Minibinder design against a Staphylothermus response regulator receiver modulated phosphohydrolase

A tyrosine on a β-strand is the landmark of this site, which also takes in a leucine and a phenylalanine near the end of the chain. The target is a response regulator receiver modulated metal dependent phosphohydrolase from Staphylothermus, possibly just one domain of it. Every structure and effect on binding here is a computed estimate, and none is measured.

Target sequence: MSNNIVMITINDKGYVTPLDKASKIAIYDASKHVVIEELKNPYKEGFWILEEVFDKYDPAIIITGEISEELAYDVEENGVKVYVAKPHKIHDLIRDLFL

Starting binder, 79 residues: NEEEGETEEERARREFVAEMRRIAREIITERVKEEGEDPEEVREDIIEYMREEAPPGDESLFNFLVFLADILMINVLAQ

The predicted pose of the binder on its target:
């Protein structure tokens, strides 16, 4: 199965921000080269709600800010690879990694 | 163009990463895109190769290389 969905956790200004502090999750479709959706980050309401988001979008990876080993492990148990990036603006991140 | 602010060690690291990126892209293009091999099997082979080539004990470099391989797989398959 082609899995071309990338999640990126960001703040309201569009900077990559730690998963446990980010206000939004951007859903990037690498085959279309576009952010198809920005979701309110459900993490503070319960990790199980974030797991439902993973089930819905089936992302290959999540790009986030600093993250505890425990939280990263929990995310990776859901089949989502975790990568930590510096607090770049999301458009710059996409340009540098995917384009 | 930033070589004057760059130590010999930093340049070697940057050049190593660039070489690993080039090799991984070539492997993915040949084995996954052209030959139709299972992407996860190819990914595992690339990661094993990178582990053997990377300086031992530098887990942050290794983790970054695995990240690059995953990005490259997405990029090649998204074409």
């Amino acid at each position: 199965m082609s899995n071309n969905i990338v999640m990126i956790t960001i703040n309201d200004k569009g900077y990559v921000t730690p998963l446990d502090k980010a206000s939004k999750i951007a859903i990037y479709d690498a085959s279309k080269h576009v952010v198809i959706e920005e979701l309110k980050n459900p993490y503070k309401e319960g990790f199980w709600i974030l797991e439902e988001v993973f089930d819905k979008y089936d992302p290959a990876i999540i790009i986030t800010g600093e993250i505890s080993e425990e939280l990263a492990y929990d995310v990776e148990e859901n089949g989502v690879k975790v990568y930590v990036a510096k607090p770049h603006k999301i458009h710059d991140l996409i340009r540098d990694l995917f384009l | 163009n930033e070589e004057e602010g760059e130590t010999e060690e930093e340049r070697a690291r940057r050049e190593f990463v660039a070489e690993m990126r080039r090799i991984a892209r070539e492997i993915i293009t040949e084995r996954v895109k052209e030959e139709g091999e299972d992407p996860e099997e190819v990914r595992e082979d690339i990661i094993e190769y990178m582990r053997e080539e990377a300086p031992p004990g530098d887990e942050s470099l290794f983790n970054f290389l695995v990240f690059l391989a995953d990005i490259l797989m997405i990029n090649v398959l998204a074409q």

All replacements are in the binder, whose third helix initially lies across the target's Y83, L97 and F98. The starting design is the first running best.

Trial 1. With I71V+N75E, the binder is predicted to bind less tightly. In helix 3, I71 packs against target L97 and F98, while N75 touches F98 and hydrogen-bonds to the L97 backbone. Glutamate cannot donate that bond, which may be why the variant has no reliable pose, though the smaller valine could also contribute.

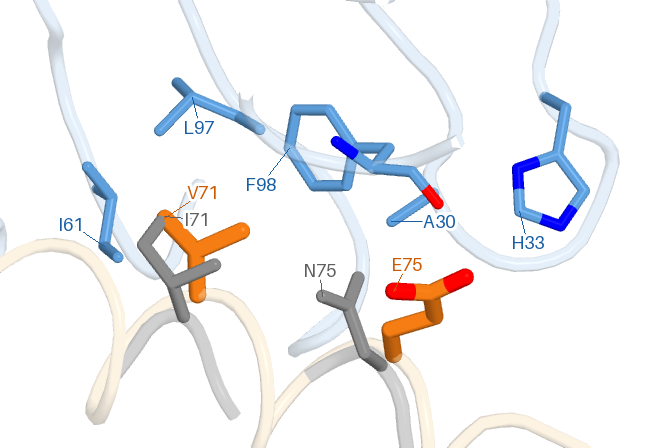
N75E and I71V near target H33, L97 and F98, with old side chains gray, new ones orange and target residues blue. These views use one predicted model apiece and draw its polar contacts as dashes; only those that persist from model to model count as bonds in the text.

Trial 2. If the binder carries F67L+A78E, it is expected to bind less strongly. F67 rests on target I63, Y83 and L97, and A78, toward the helix end, sits against the target's A30–S31 loop. The variant cannot be placed with confidence. Either trimming the ring or putting a long, charged side chain against the loop could be responsible.

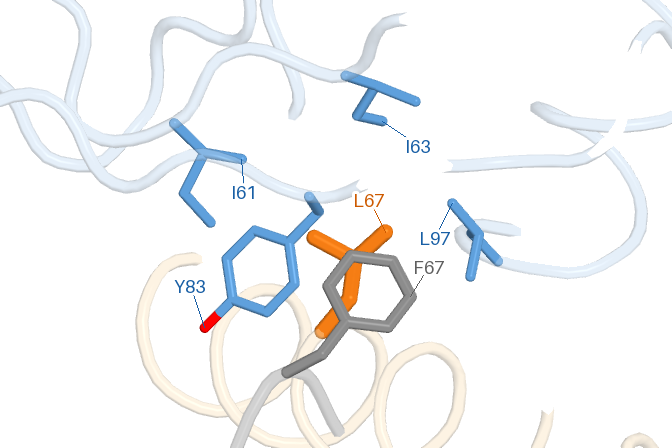
F67L beside target I63, Y83 and L97.

Trial 3. For predicted binding, F67W+I71M+N75M+A78N is harmful. These four positions follow one face of helix 3, from target Y83 across L97 and F98 to S31. Three side chains grow or lengthen and position 75 loses its hydrogen-bonding amide. No convincing pose results, and no single cause can be picked out.

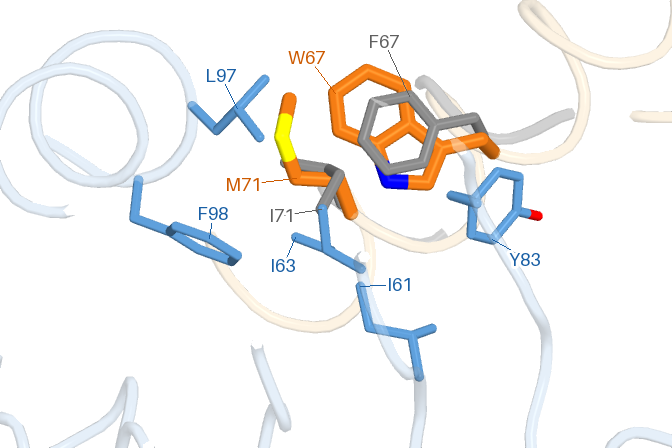
F67W and I71M, laid onto the earlier pose, near target Y83, L97 and F98.

Trial 4. The R43K+V66E+F67W+N75D variant is modelled to engage the target about as strongly as the running best, which stays. The pose is different. W67 leaves the phenylalanine's patch, packs on target V6, A30, A60, I61, K81 and F98, and hydrogen-bonds to the target's N3 backbone. E66 only grazes target K81, while K43 and D75 have no lasting contact. The tryptophan's new contacts may offset those given up.

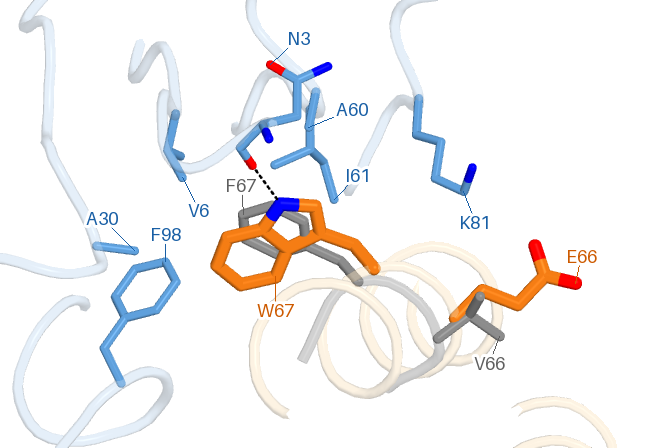
F67W and V66E, with the old binder laid onto the new pose, near target V6, I61, K81 and F98.

Trial 5. Here is what E40D+N63H+I71V+A78S does: it raises predicted affinity. V71 keeps the contacts with target L97 and F98, S78 keeps those with A30 and S31, and the binder's I74 now reaches F98 too. Neither D40 in helix 2 nor H63 in helix 3 touches the target steadily. Valine may let the helix settle closer, and its presence here suggests that it was not the sole problem in trial 1. This becomes the running best.

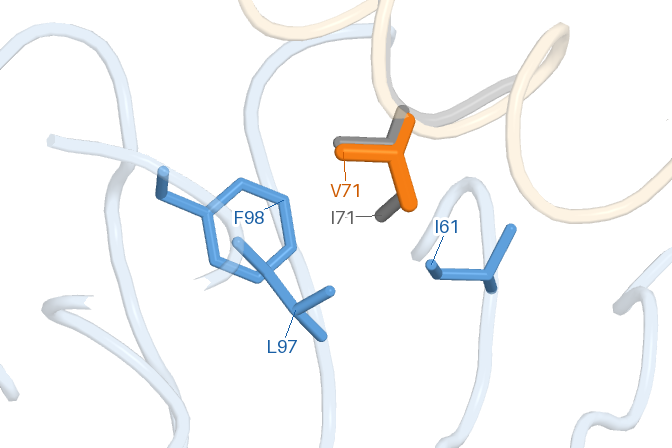
I71V beside target I61, L97 and F98.

Trial 6. S60E+F64S on the target: a predicted improvement. Both positions lie early in helix 3 and have no steady target contact before or after, so the contacts do not explain the gain. Both replacements are carried forward.

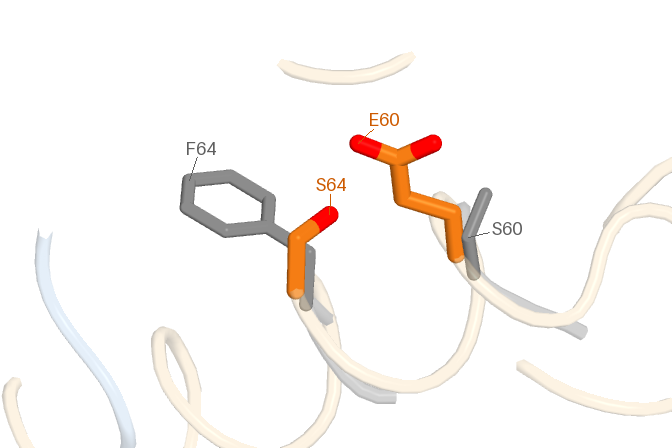
S60E and F64S, with no target residue close enough to be drawn.

Trial 7. With E4P+F62Y+N75E, the binder is predicted to bind far less tightly. E4, in the opening loop, and F62, in helix 3, have no regular target partners. That casts suspicion on the loss of N75's hydrogen bond to the target's L97 backbone, but the variant yields no dependable pose to check.

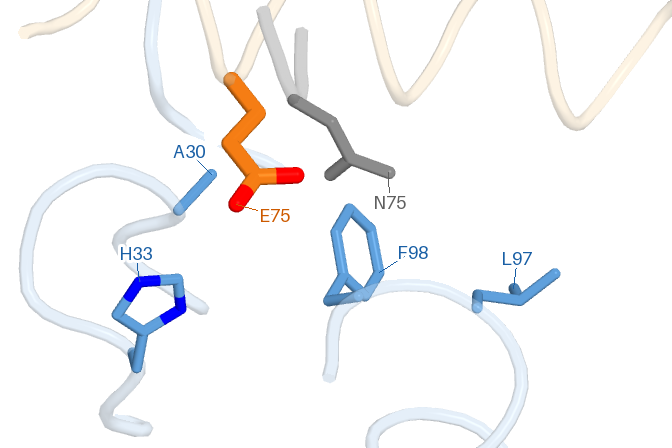
N75E near target A30, H33, L97 and F98.

Trial 8. If the binder carries D70Y+S78M, it is expected to bind much less strongly. D70, in the middle of helix 3, hydrogen-bonds to target Y83 and lies against K81, a suitable setting for a small acid. S78 fits against target A30 and S31. Both replacements add bulk, and crowding may explain why the binder finds no clear position.

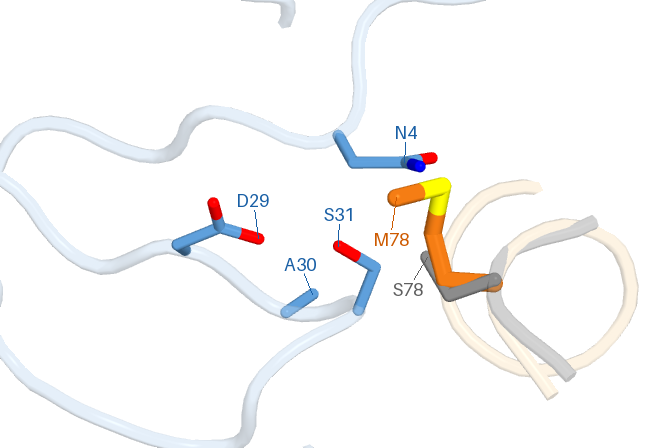
S78M, laid onto the earlier pose, near target N4, A30 and S31.

Trial 9. For predicted binding, R43Q+I74M+N75L+L77Q is very harmful. Glutamine removes a positive charge from beside target K81, which ought to be welcome, and L77 has no steady contact to lose. However, I74 packs on target A60, I61 and F98, and leucine cannot make N75's backbone hydrogen bond. Those two changes are the likelier reasons that the pose becomes uncertain.

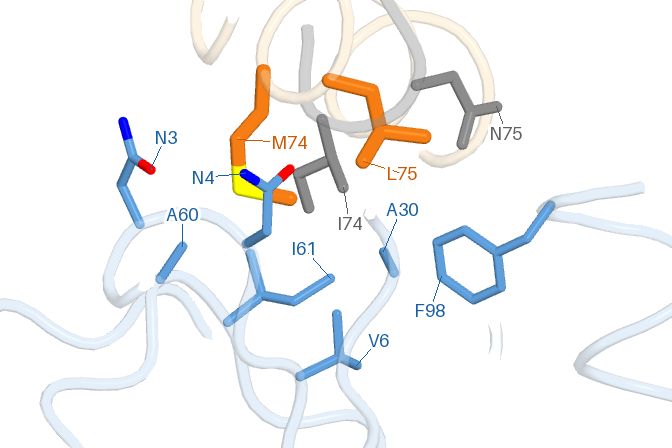
I74M and N75L near target A60, I61 and F98.

Trial 10. The V17R+V66Q+I74L variant is modelled to engage the target far less strongly than the running best. V17 in helix 1 has no steady target contact, and V66 only brushes target Y83. Leucine keeps position 74 hydrophobic but changes its shape against target A60, I61 and F98. With no trustworthy pose, poorer fit cannot be told apart from a disturbance of the binder's own fold.

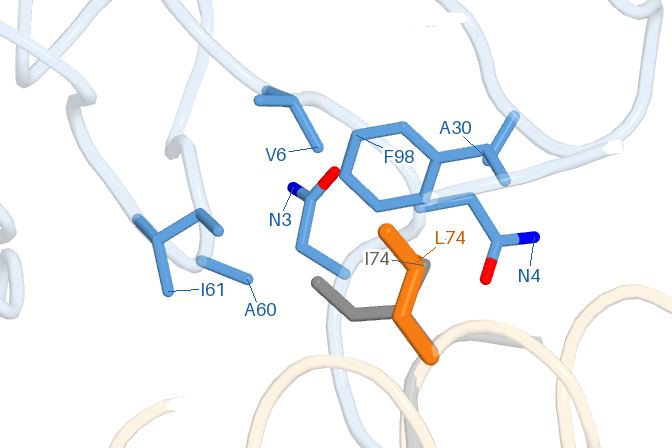
I74L, laid onto the earlier pose, near target A60, I61 and F98.

Trial 11. Here is what N75E+L77G does: it sharply lowers predicted affinity. The side chain that bonds to the target's L97 backbone is again removed. L77 makes no lasting target contact, but glycine tends to loosen a helix, so either replacement could account for the unresolved pose.

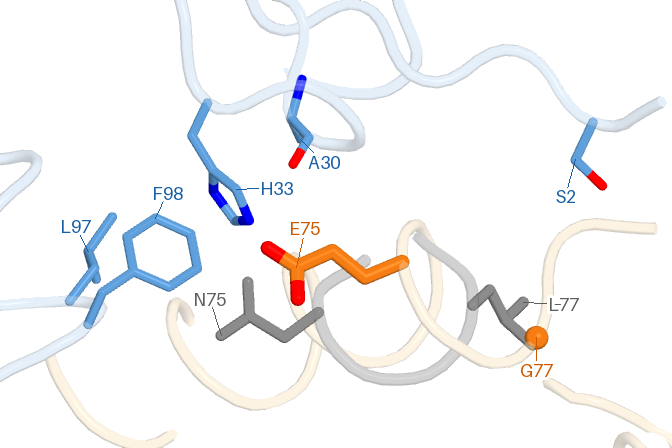
N75E and L77G near target A30, H33, L97 and F98.

Trial 12. F67V+D70A+V71Q+N75H on the target: a large predicted impairment. Valine offers less surface to target I63, Y83 and L97, alanine cannot hydrogen-bond to Y83, and glutamine brings a polar group to L97 and F98. Histidine also displaces the amide that bonds to L97. Much of the binding face changes at once, and no credible pose remains.

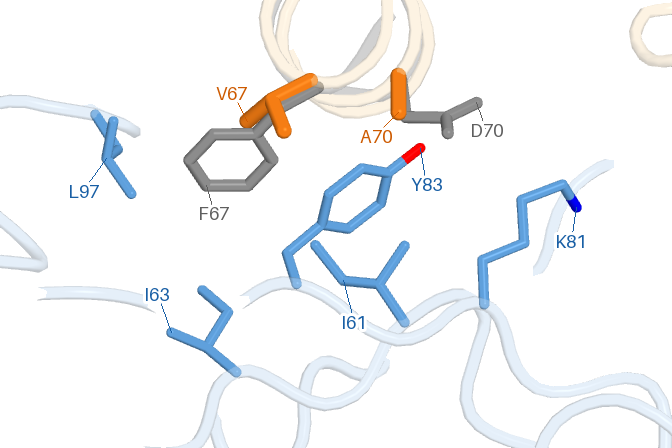
F67V and D70A, laid onto the earlier pose, near target I63, K81, Y83 and L97.

Trial 13. With E4P+F67I+I74L+N75E, the binder is predicted to bind more tightly. The pose shifts: I67 packs on target Y83 and F98, L74 on N4, A60 and I61, and E75 moves to A30 and H33, hydrogen-bonding to the histidine. P4 has no steady contact. The binder's R21, in helix 1, now packs on target L99 and bonds to the D96 and L99 backbones, while R43, V71 and S78 each lose a packing contact.

Three of these replacements appeared in earlier losing variants. F67I is the only new one and may permit the shift, though it is not tested alone. All four enter the running best.

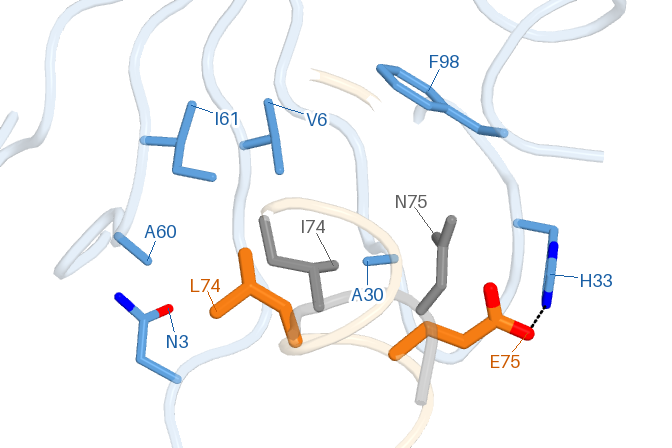
I74L and N75E near target A30, H33, A60 and I61.

Trial 14. If the binder carries E3D+L68P+L74M+S78Q, it is expected to bind much less strongly. L68 rests on target L97, L74 and S78 both meet target N4, and E3 scarcely reaches target R95. The variant has no firm pose. Proline in the middle of the binding helix is the leading suspect, since it breaks the helix's backbone hydrogen bonding.

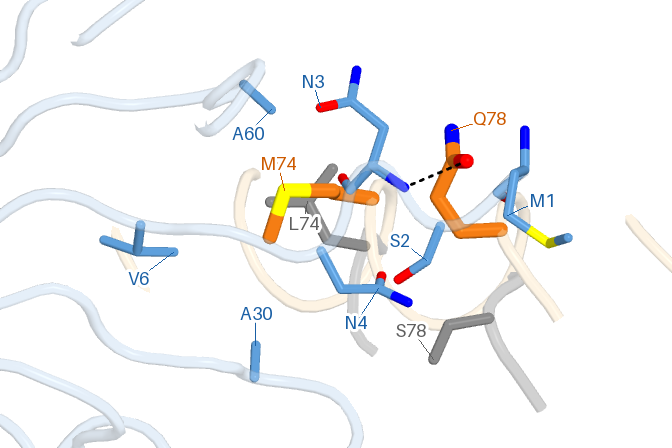
L74M and S78Q near target N4, V6, A30 and A60.

Trial 15. For predicted binding, R21Y+H63V+D70F+L74N is very harmful. The binder docks differently. Y21 loses the arginine's hold on the target's chain end, V63 trades a bond to the target's V84 backbone for packing on I63 and L93, and F70 leaves Y83 for target N3, V6, A60 and I61. N74 ends up on target S31. The added hydrophobic contacts apparently do not repay the lost hydrogen bonds and leucine packing.

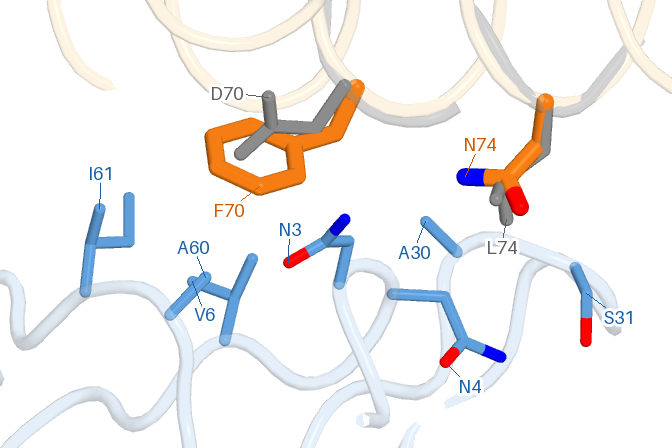
L74N and D70F, with the old binder laid onto the new pose, near target V6, S31, A60 and I61.

Trial 16. The E3R+R43K+I47L variant is modelled to engage the target more strongly than the running best. R3 reaches from the opening loop to form a salt bridge with target D96 and packs on R95 despite their like charges. In helix 2, K43 gives up a hydrogen bond to target Y83 but no longer sits near the positive K81, and L47 has no steady contact. D70 gains packing on target I61. Better charge matching plausibly explains the gain, and all three replacements are kept.

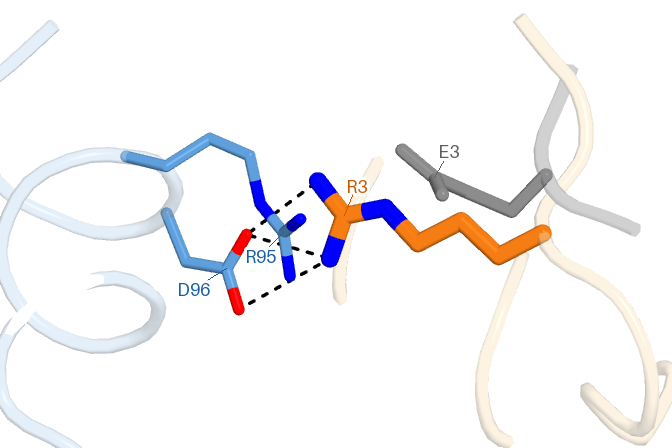
E3R beside target R95 and D96.

Trial 17. Here is what R21V+V66M+L68F+E75N does: it greatly lowers predicted affinity. R21 bonds to the backbones of target D96, L97 and L99, whereas V21 hardly reaches that stretch. M66 loosens the contact with target Y83, and S64, I67 and L74 each lose packing. F68 gains target L93 and D96, and N75 still bonds to H33, so the missing arginine is the likeliest main cost.

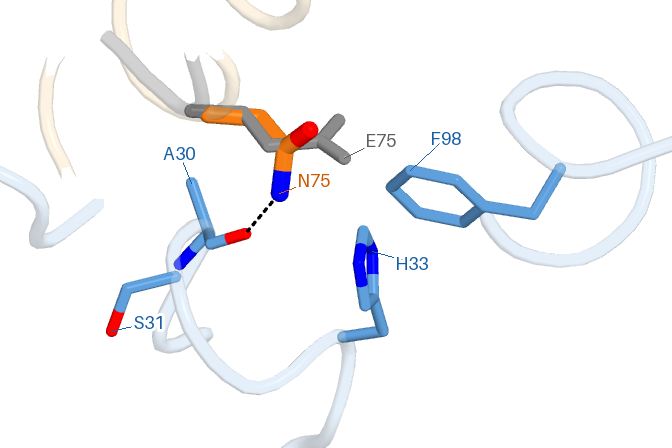
E75N near target A30, S31 and H33.

Trial 18. V66Q+L68M+E75D on the target: a predicted wash, leaving the running best in place. M68 still packs on target L97, and D75 retains the contact with A30 and the hydrogen bond to H33. Q66 only skims target Y83, R21 loses its bond to L99, and S78 leaves N4. The similar chemistry at 68 and 75 seems enough to preserve the interface.

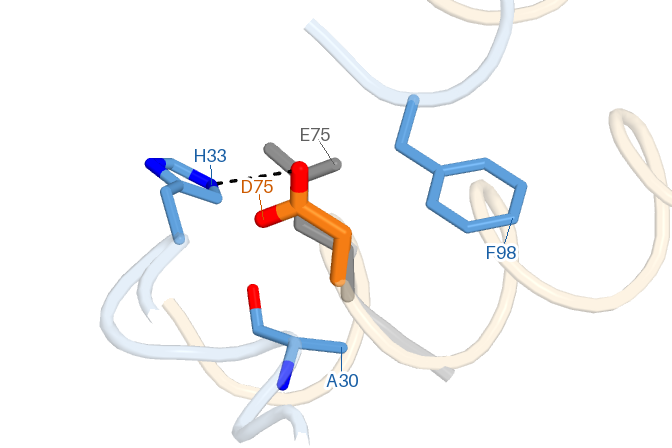
E75D near target A30, H33 and F98.

Trial 19. With V71F+Q79L, the binder is predicted to bind far less tightly. V71 sits against target V6 and F98, where a ring may not fit. Leucine also removes the hydrogen bond from the terminal Q79 to the target's S31 backbone. Either could leave the pose as doubtful as it is.

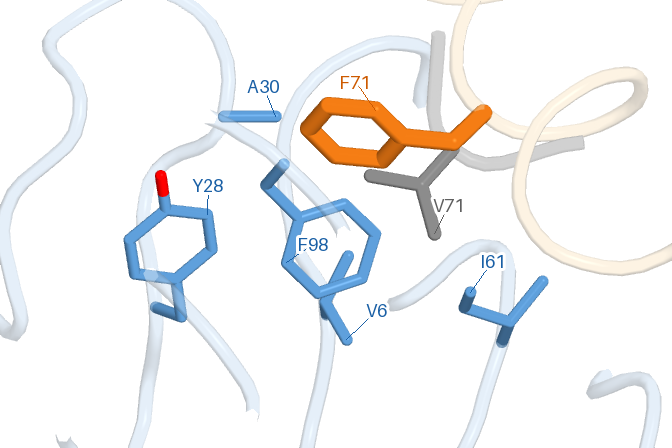
V71F near target V6, Y28, I61 and F98.

The best design overall comes from trial 16 and combines the replacements of trials 5, 6, 13 and 16. It is predicted to bind far better than the start, with a confidently modelled interface.

Final sequence: NERPGETEEERARREFVAEMRRIAREIITERVKEEGEDPDEVKEDILEYMREEAPPGDEELFHSLVILADVLMLEVLSQ

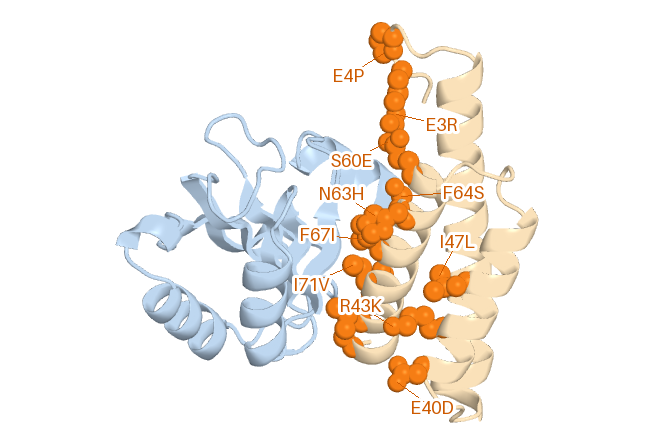
The final complex, with the target pale blue, the binder pale orange and side chains that differ from the start as orange spheres.

The predictions favor a helix that presents aliphatic side chains to the target's hydrophobic patch: I67 on Y83, L97 and F98, L68 on L97, V71 on V6 and F98, and L74 on A60 and I61. Polar side chains line the edges. Binder D70 bonds to target Y83, H63 to the V84 backbone, Q79 to the S31 backbone and E75 to H33, where aspartate also seems acceptable. Binder E60 forms a salt bridge with target K86 in the final pose. Arginine suits the target's chain end, with R21 bonding to its backbone and R3 pairing with D96.

The predictions disfavor variants with aromatic rings at 70 or 71, long side chains at 78, proline or glycine in helix 3, or no arginine at 21. These are inferences, because every trial combines replacements. Preferences also depend on context: I74L and N75E each appear in losing variants, yet both belong to the best design in its shifted pose.